The target is PRTRC system protein C, a bacterial protein, possibly represented here by a single domain.

Target sequence: MSEVVVQVMKREFRFGGKRLPDPNPKLGPEGVRGFYGTQYPELVNAVLEGPVIEGGVQVYRFATRVGKNG

Starting nanobody, numbered sequentially along the chain: QVQLQESGGGLVQAGGSLRLSCAASGQISSIDSMGWFRQAPGKEREFVALIDSDDGGTYYADSVQGRFTISRDNAETTVYLQMNSLKPEDTAVYYCAALEILDYESGKFILYWGQGTQVTVSS

Modelled complex:
């Protein structure tokens, strides 16, 4: 049995020091990437990290790839 | 299909206020959030504010936090953006937006857009 209890905790998304408000808690983190992708095209290649609980908030970060060519 | 109609834009002096309205019609029962984006000349369309259709939670871009307030009427068919302490940097076409989530796990969604309303803040 792989039952997961989903926390109904507030989410926050960050990208390069910018706070990206959660557009809707029902939209998964990859959907949030797409939502903000029109404003920040560089999100398409960012690494999604988290969540980490900070002050009672689930914090996700979109991290840029560090100096790496593939 | 969702239709969005903005109104309330115009010319205002720096430090002034405006209130934008967006009336939604069509299949609005499936809309998960409504809100506002803006686009200044030569820039990408940027997020301003959203209000959640279920719990009424509000979310703002950092650049407008504390100055703008998003709200909705009781029927949840009209959303408003109260813009206070306006700055020349707020000059843009403001677009109403509605978010419909198609698949919560995959994150597929549709964004519906209005036609935009011009806000011009003079110094």
């Amino acid at each position: 049995m792989s039952e997961v209890v989903v926390q109904v905790m507030k989410r926050e998304f960050r990208f390069g020091g910018k706070r990206l408000p959660d557009p809707n808690p029902k939209l998964g983190p990859e959907g949030v990437r797409g939502f903000y992708g029109t404003q920040y095209p560089e999100l398409v290649n960012a690494v999604l990290e988290g969540p980490v609980i900070e002050g009672g908030v689930q914090v996700y970060r979109f991290a840029t790839r560090v100096g790496k060519n593939g | 299909q969702v239709q969005l109609q903005e109104s309330g834009g115009g010319l205002v002096q720096a430090g002034g206020s405006l209130r934008l309205s967006c009336a939604a019609s069509g299949q609005i029962s499936s809309i998960d959030s409504m809100g506002w984006f803006r686009q200044a000349p030569g820039k990408e369309r940027e997020f301003v504010a959203l209000i959640d259709s279920d719990d009424g939670g509000t979310y703002y871009a950092d650049s407008v936090q504390g100055r703008f307030t998003i709200s909705r009427d009781n029927a949840e068919t009209t959303v408003y953006l109260q813009m206070n302490s306006l700055k020349p940097e707020d000059t843009a076409v403001y677009y109403c937006a509605a978010l419909e989530i198609l698949d919560y796990e995959s994150g597929k969604f549709i964004l519906y857009w209005g036609q935009g309303t011009q806000v011009t803040v003079s110094s």

All structures and changes in binding described here come from computation, not from measurement.

The first step mutates L to K at position 99 and F to Y at position 109, both in CDR3. As a result, predicted affinity toward the target falls. Neither the starting nanobody nor the variant can be placed reliably on the target, so no contact explains the decline. The starting design remains the parent sequence.

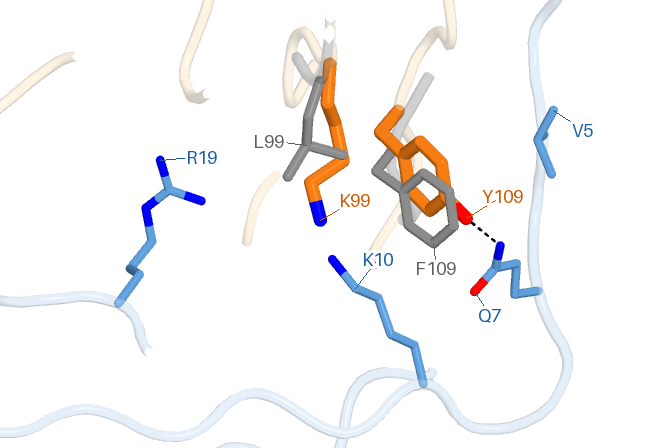
Positions 99 (L to K) and 109 (F to Y) with target V5, Q7, K10 and R19, the old binder laid onto the new pose; old side chains are gray, new ones orange and target residues blue. Each close-up shows one of several predicted models, with close polar atoms joined by dashes; some don't hold up in repeat predictions, and the text doesn't count them.

The binder is next changed from D to Y at position 32, in CDR1. What follows is an impairment of predicted binding. A small acid gives way to a large aromatic ring, but the binding mode is uncertain with either, and the mutation is dropped.

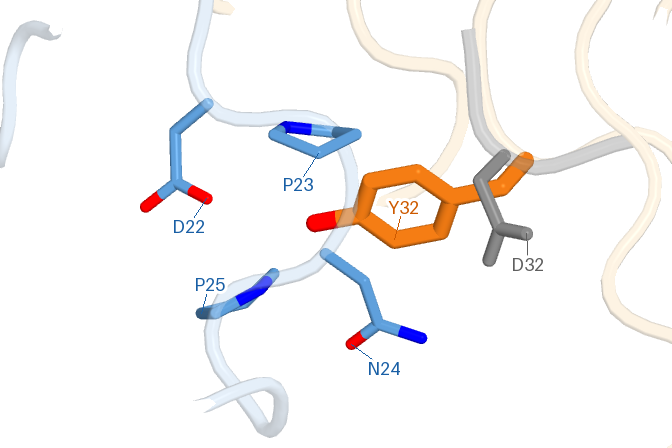
D to Y at position 32 with target D22, P23, N24 and P25, the old binder laid onto the new pose.

Given Y to A at position 104 and L to F at position 111, the binder is expected to bind the target less readily. The pair removes one ring from CDR3 and adds another. With still no dependable interface to interpret, the parent sequence stands.

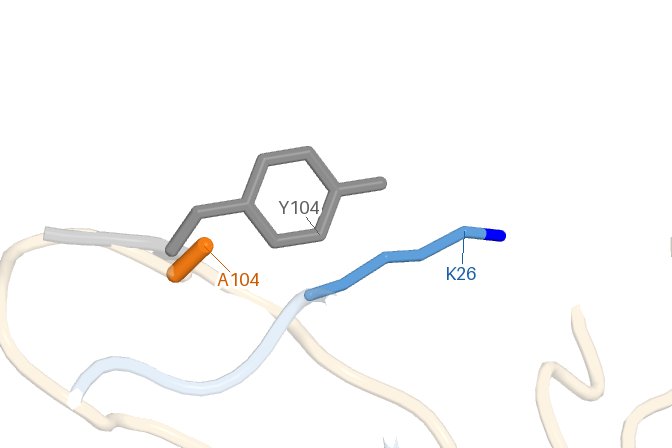
Y to A at position 104, shown with target K26.

As a result of F to Y at position 109, now made alone, computed affinity is lost. The added hydroxyl is thus unfavorable even without K99, although the models remain too uncertain to show why. F109 is retained.

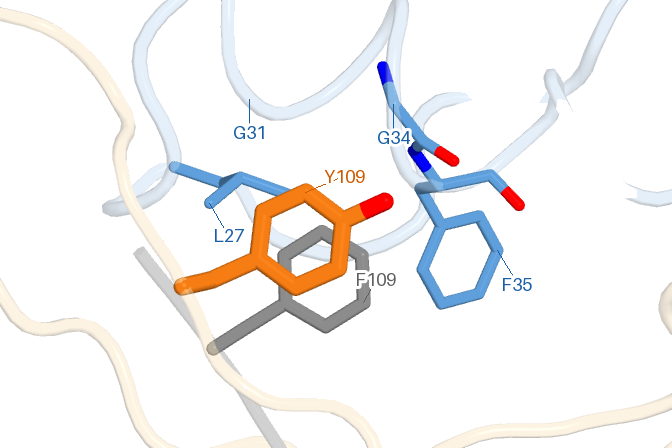
F to Y at position 109, shown with target L27, G31, G34 and F35.

The following step changes L to F at position 50, in CDR2, and predicted binding is enhanced. A well-defined complex appears, in which F50 rests against P23 in a target loop and F35 in a target helix. A flat aromatic side chain suits both proline and phenylalanine rings, and probably fills this hydrophobic patch better than leucine. The variant becomes the parent sequence.

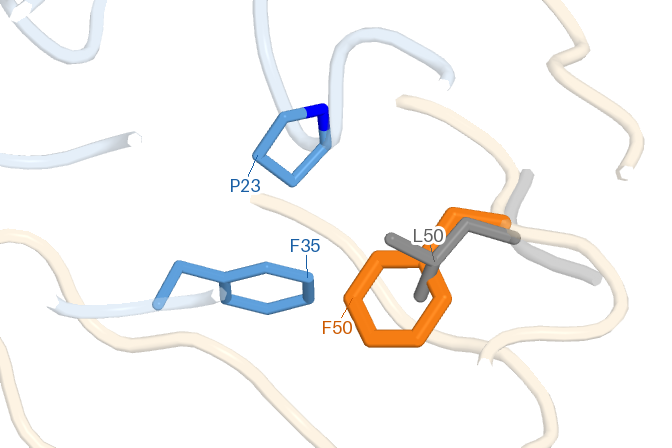
L to F at position 50, shown with target P23 and F35.

With S to E at position 33 and Y to E at position 104, the binder is predicted to bind far less readily. In the parent sequence, S33 of CDR1 hydrogen-bonds to target N24 and the backbone of P23, while Y104 lies against target K26 and forms a main-chain hydrogen bond with G28. The variant has no reliable placement. Either glutamate could be responsible, and both are discarded.

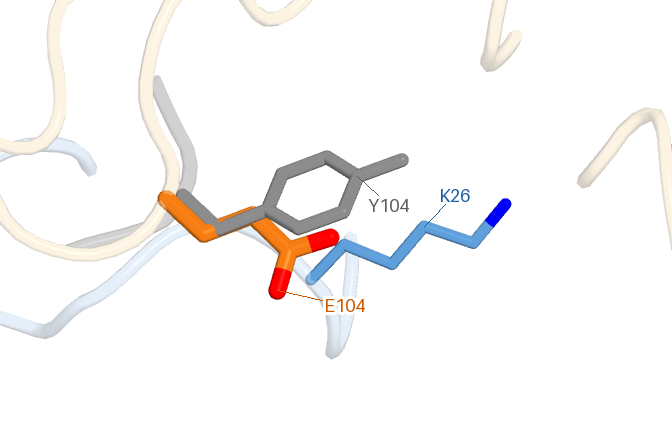
Y to E at position 104, shown with target K26.

As a result of S to W at position 33, predicted affinity drops sharply. The serine's hydrogen bonds to target P23 and N24 give way to an unresolved interface. Tryptophan is presumably too large for a site where a short hydroxyl side chain approaches the target backbone, so S33 stays.

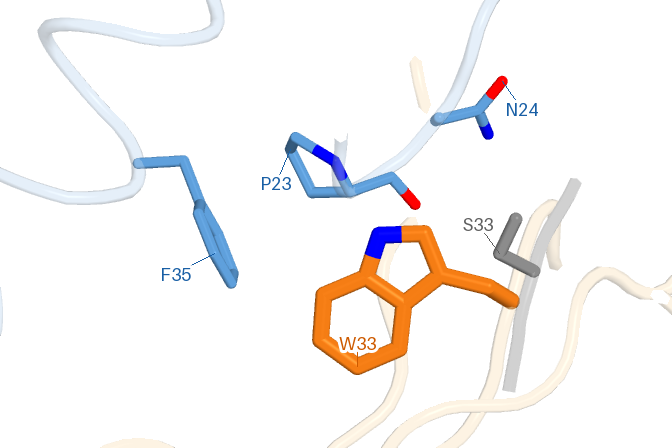
S to W at position 33, shown with target P23, N24 and F35.

The binder is then changed from D to K at position 32, and what follows in the model is weaker binding. The hydrogen bond from this residue's backbone to target N24 survives, but binder F109 loses its contact with target L27. Giving up a negative charge near target K26 may also be costly, although D32 forms no salt bridge. The mutation is rejected.

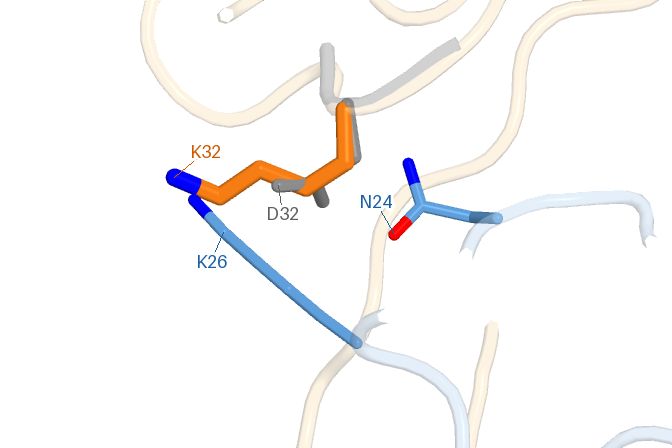
D to K at position 32, shown with target N24 and K26.

Carrying F to L at position 50, Y to R at position 104 and G to H at position 107, the binder is expected to bind much less readily. The defined complex disappears, and with it the packing of F50 on target P23 and F35, the contacts of Y104 with K26 and G28, and the slight touch of G107 on L27 and G31. Undoing the mutation that first defined the complex could suffice, though arginine beside a target lysine may also hurt. None is kept.

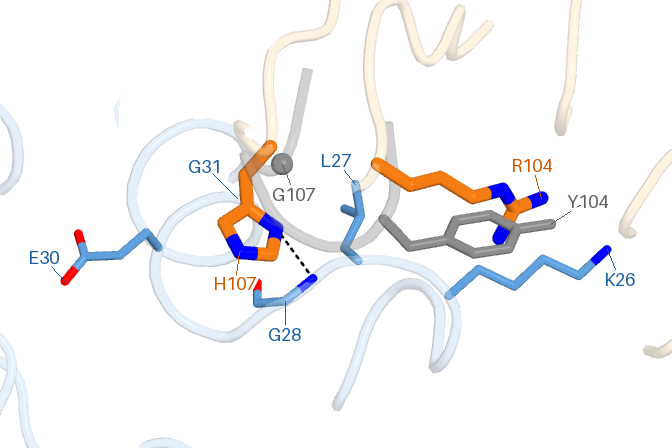
Y to R at position 104 and G to H at position 107, shown with target K26, L27, G28, E30 and G31.

As a result of D to E at position 32, L to S at position 99 and Y to F at position 104, a great deal of computed affinity is lost. Previously, D32 bonded to target N24, L99 grazed P23, N24 and F35, and Y104 engaged K26 and G28. Two of the substitutions are conservative, yet the variant cannot be positioned with confidence. The cause is not isolated, and the parent sequence is unchanged.

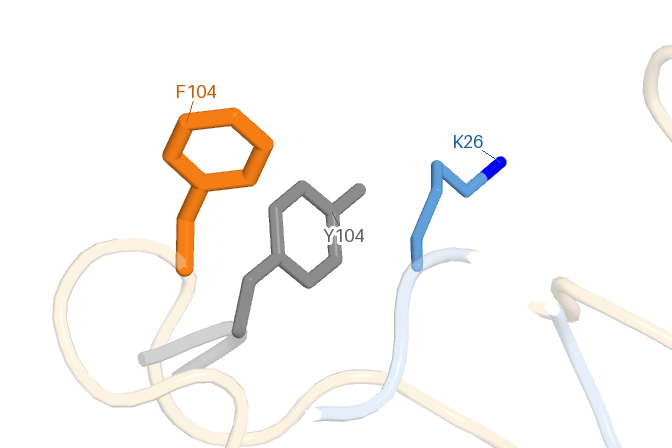
Y to F at position 104 with target K26, the variant laid onto the earlier design's pose.

The next step changes Y to W at position 59 and I to W at position 101. Severe impairment of predicted binding follows. Y59 of CDR2 had packed against target D22 and P25, and I101 of CDR3 against N24, K26 and L27; afterward no dependable interface remains. One or both tryptophans may crowd this target loop, and the pair is set aside.

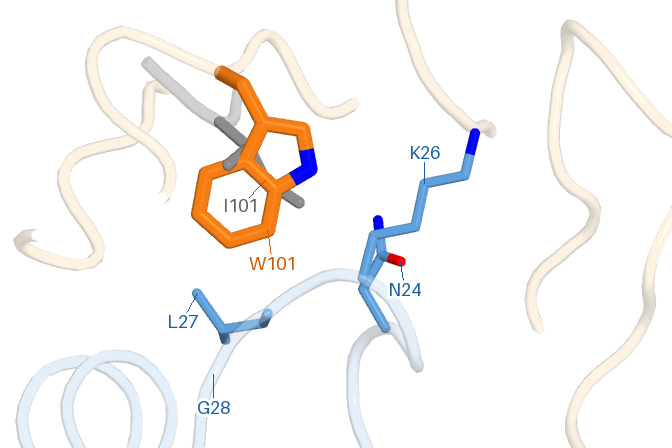
I to W at position 101, shown with target N24, K26, L27 and G28.

With only I to N at position 101, the binder is predicted to bind far less readily, and the complex again becomes uncertain. Asparagine is close to isoleucine in size but polar, a poor partner for target L27 and the hydrocarbon stem of K26. Together with the preceding step, this suggests a need for a hydrophobic side chain of moderate size. I101 is retained.

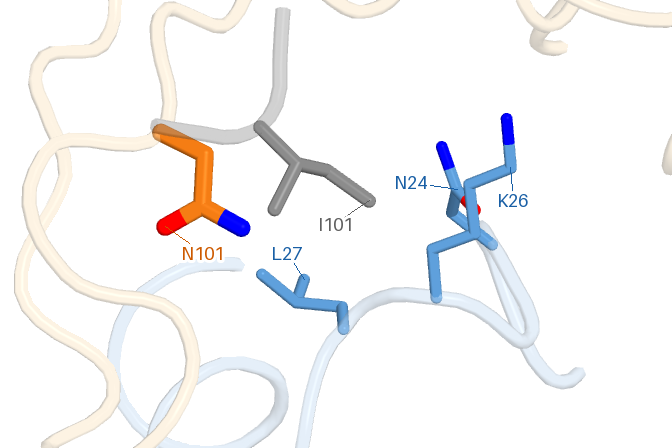
I to N at position 101, shown with target N24, K26 and L27.

As a result of E to G at position 105 and G to S at position 107, predicted affinity is gained. E105 had no persistent contact, whereas G105 forms a main-chain hydrogen bond with target K26. S107 sits against target E30, where glycine only brushed L27 and G31. Binder S106 also gains a main-chain bond to target G28, while Y59 loses touch with P25. Glycine's flexibility may let CDR3 lie along the target backbone, but the two contributions cannot be separated. Both mutations enter the parent sequence.

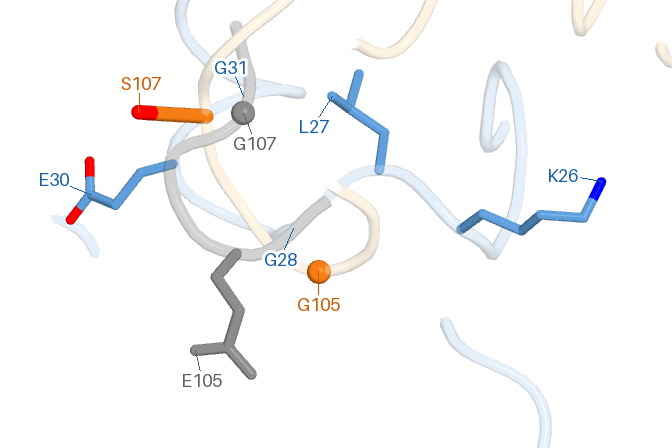
E to G at position 105 and G to S at position 107, shown with target K26, L27, G28, E30 and G31.

The binder is then changed from S to G at position 106, which enhances computed binding. The main-chain bond to target G28 persists and binder F109 loses contact with target G31, so the contacts do not account for the gain. A second glycine may ease the turn in CDR3. It is carried forward.

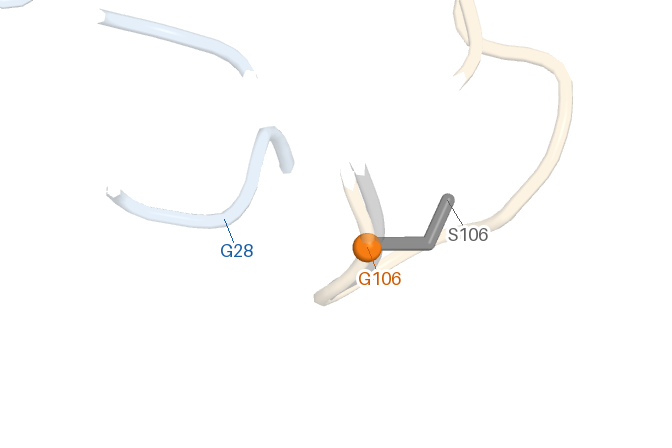
S to G at position 106, shown with target G28.

Bearing S to A at position 33, F to L at position 50 and S to T at position 53, the binder is expected to bind less readily. A33 lacks the hydroxyl for bonding to target P23 and N24, and only grazes N24. L50 still meets P23 and F35, and position 53 makes no lasting contact either way. Binder Y59 gains target P23 and P25, but D32 and I101 lose their contacts with N24, and F47 loses P21. The weakened hold on N24 is a plausible contributor, and all three mutations are dropped.

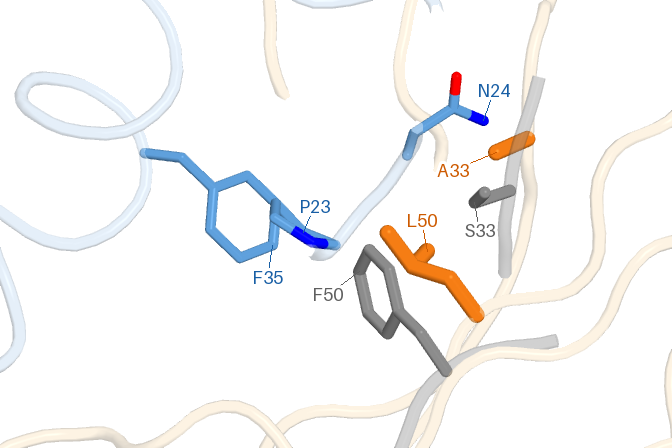
S to A at position 33 and F to L at position 50, shown with target P23, N24 and F35.

As a result of F to L at position 50 alone, predicted affinity falls. Leucine reaches the same target residues, P23 and F35, and the complex stays well defined in this improved background. The advantage of phenylalanine therefore seems to lie in how fully it covers those rings. F50 stays.

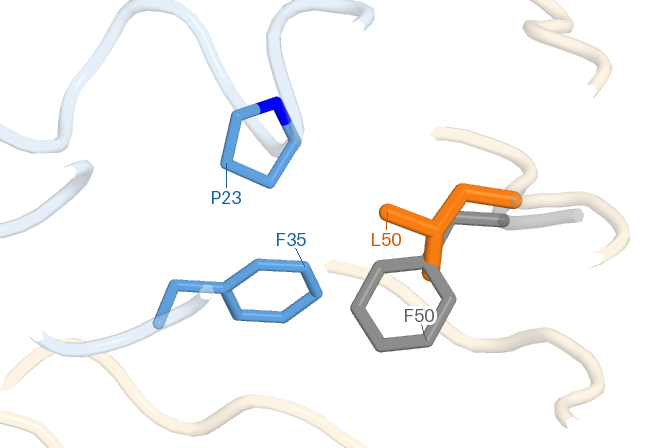
F to L at position 50, shown with target P23 and F35.

Another step pairs F to L at position 50 with D to S at position 103, and modelled binding is impaired. L50 keeps its contacts with target P23 and F35. S103 lightly touches target K26, where aspartate made no stable contact, and framework E44 loses target P41. Since L50 is unfavorable alone, the serine's own effect is unclear. Neither is adopted.

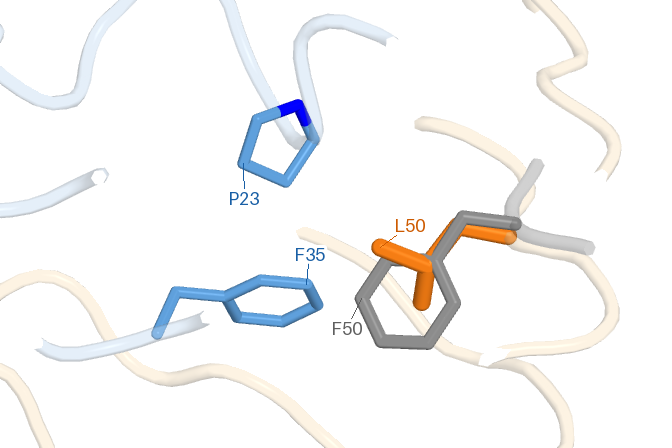
F to L at position 50 in the paired variant, shown with target P23 and F35.

With D to V at position 52, G to A at position 57 and I to T at position 110, the binder is predicted to bind more readily. D52 of CDR2 only skimmed target N24, P25 and K26, whereas V52 packs against N24. Valine may fit here without the cost of stripping water from a charged group. Positions 57 and 110 have no consistent target contact before or after, but no variant isolates the valine's effect. All three are kept.

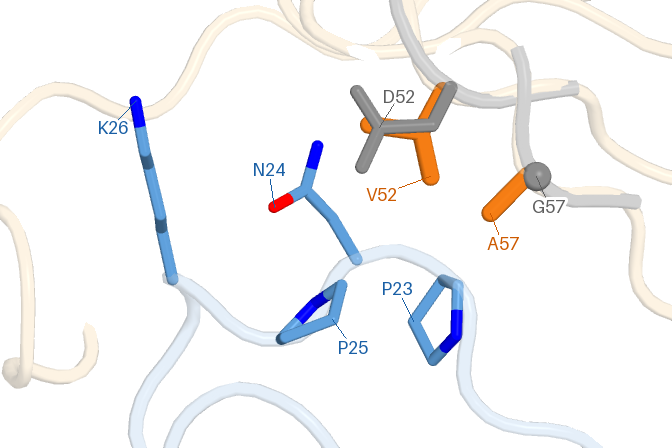
D to V at position 52 and G to A at position 57, shown with target P23, N24, P25 and K26.

This variant is the best overall, with a confidently modelled interface and far better predicted binding than the starting nanobody.

Final sequence: QVQLQESGGGLVQAGGSLRLSCAASGQISSIDSMGWFRQAPGKEREFVAFIVSDDGATYYADSVQGRFTISRDNAETTVYLQMNSLKPEDTAVYYCAALEILDYGGSKFTLYWGQGTQVTVSS

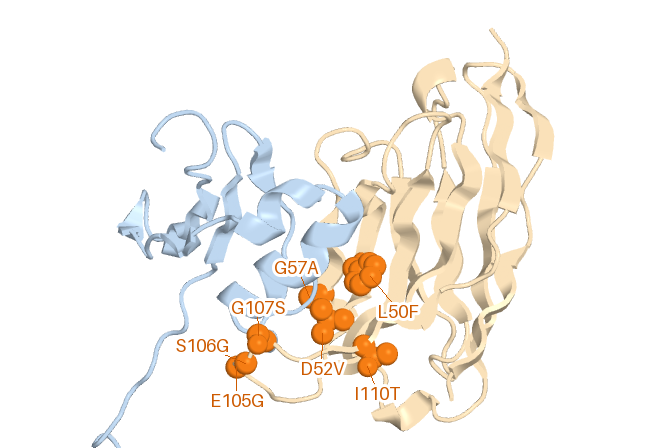
The whole final complex, with the target pale blue, the binder pale orange and side chains that differ from the start as orange spheres.

The predictions favor a binder that grips the target loop from P21 to G28 while covering the adjacent helical surface around F35. That surface calls for hydrophobic, largely aromatic side chains: binder F50 on target P23 and F35, F47 on P21, F35 and Y36, and F109 and L111 also on F35. The framework extends the interface, with F37, R45 and W113 against target T38, and E44, E46 and the backbone of F47 engaging Q39.

Along the loop, the models favor a small hydrogen-bonding serine at binder position 33, aspartate at 32 and a medium-sized hydrophobic residue at 101. In the best design, V52 packs against target N24, Y59 covers D22 and P25, and K26 is held by the ring of Y104 and a salt bridge from D54. Glycines at 105 and 106 suit main-chain bonding to target K26 and G28, with S107 beside E30.

The predictions disfavor bulk at binder position 33, a polar residue such as asparagine at 101, lysine or tyrosine at 32, and leucine at 50. Tyrosine at 109 is disfavored too, though it was tried only before the complex was defined. Every variant that replaced Y104 also fared worse, but always alongside other mutations, so the case for keeping it is less direct.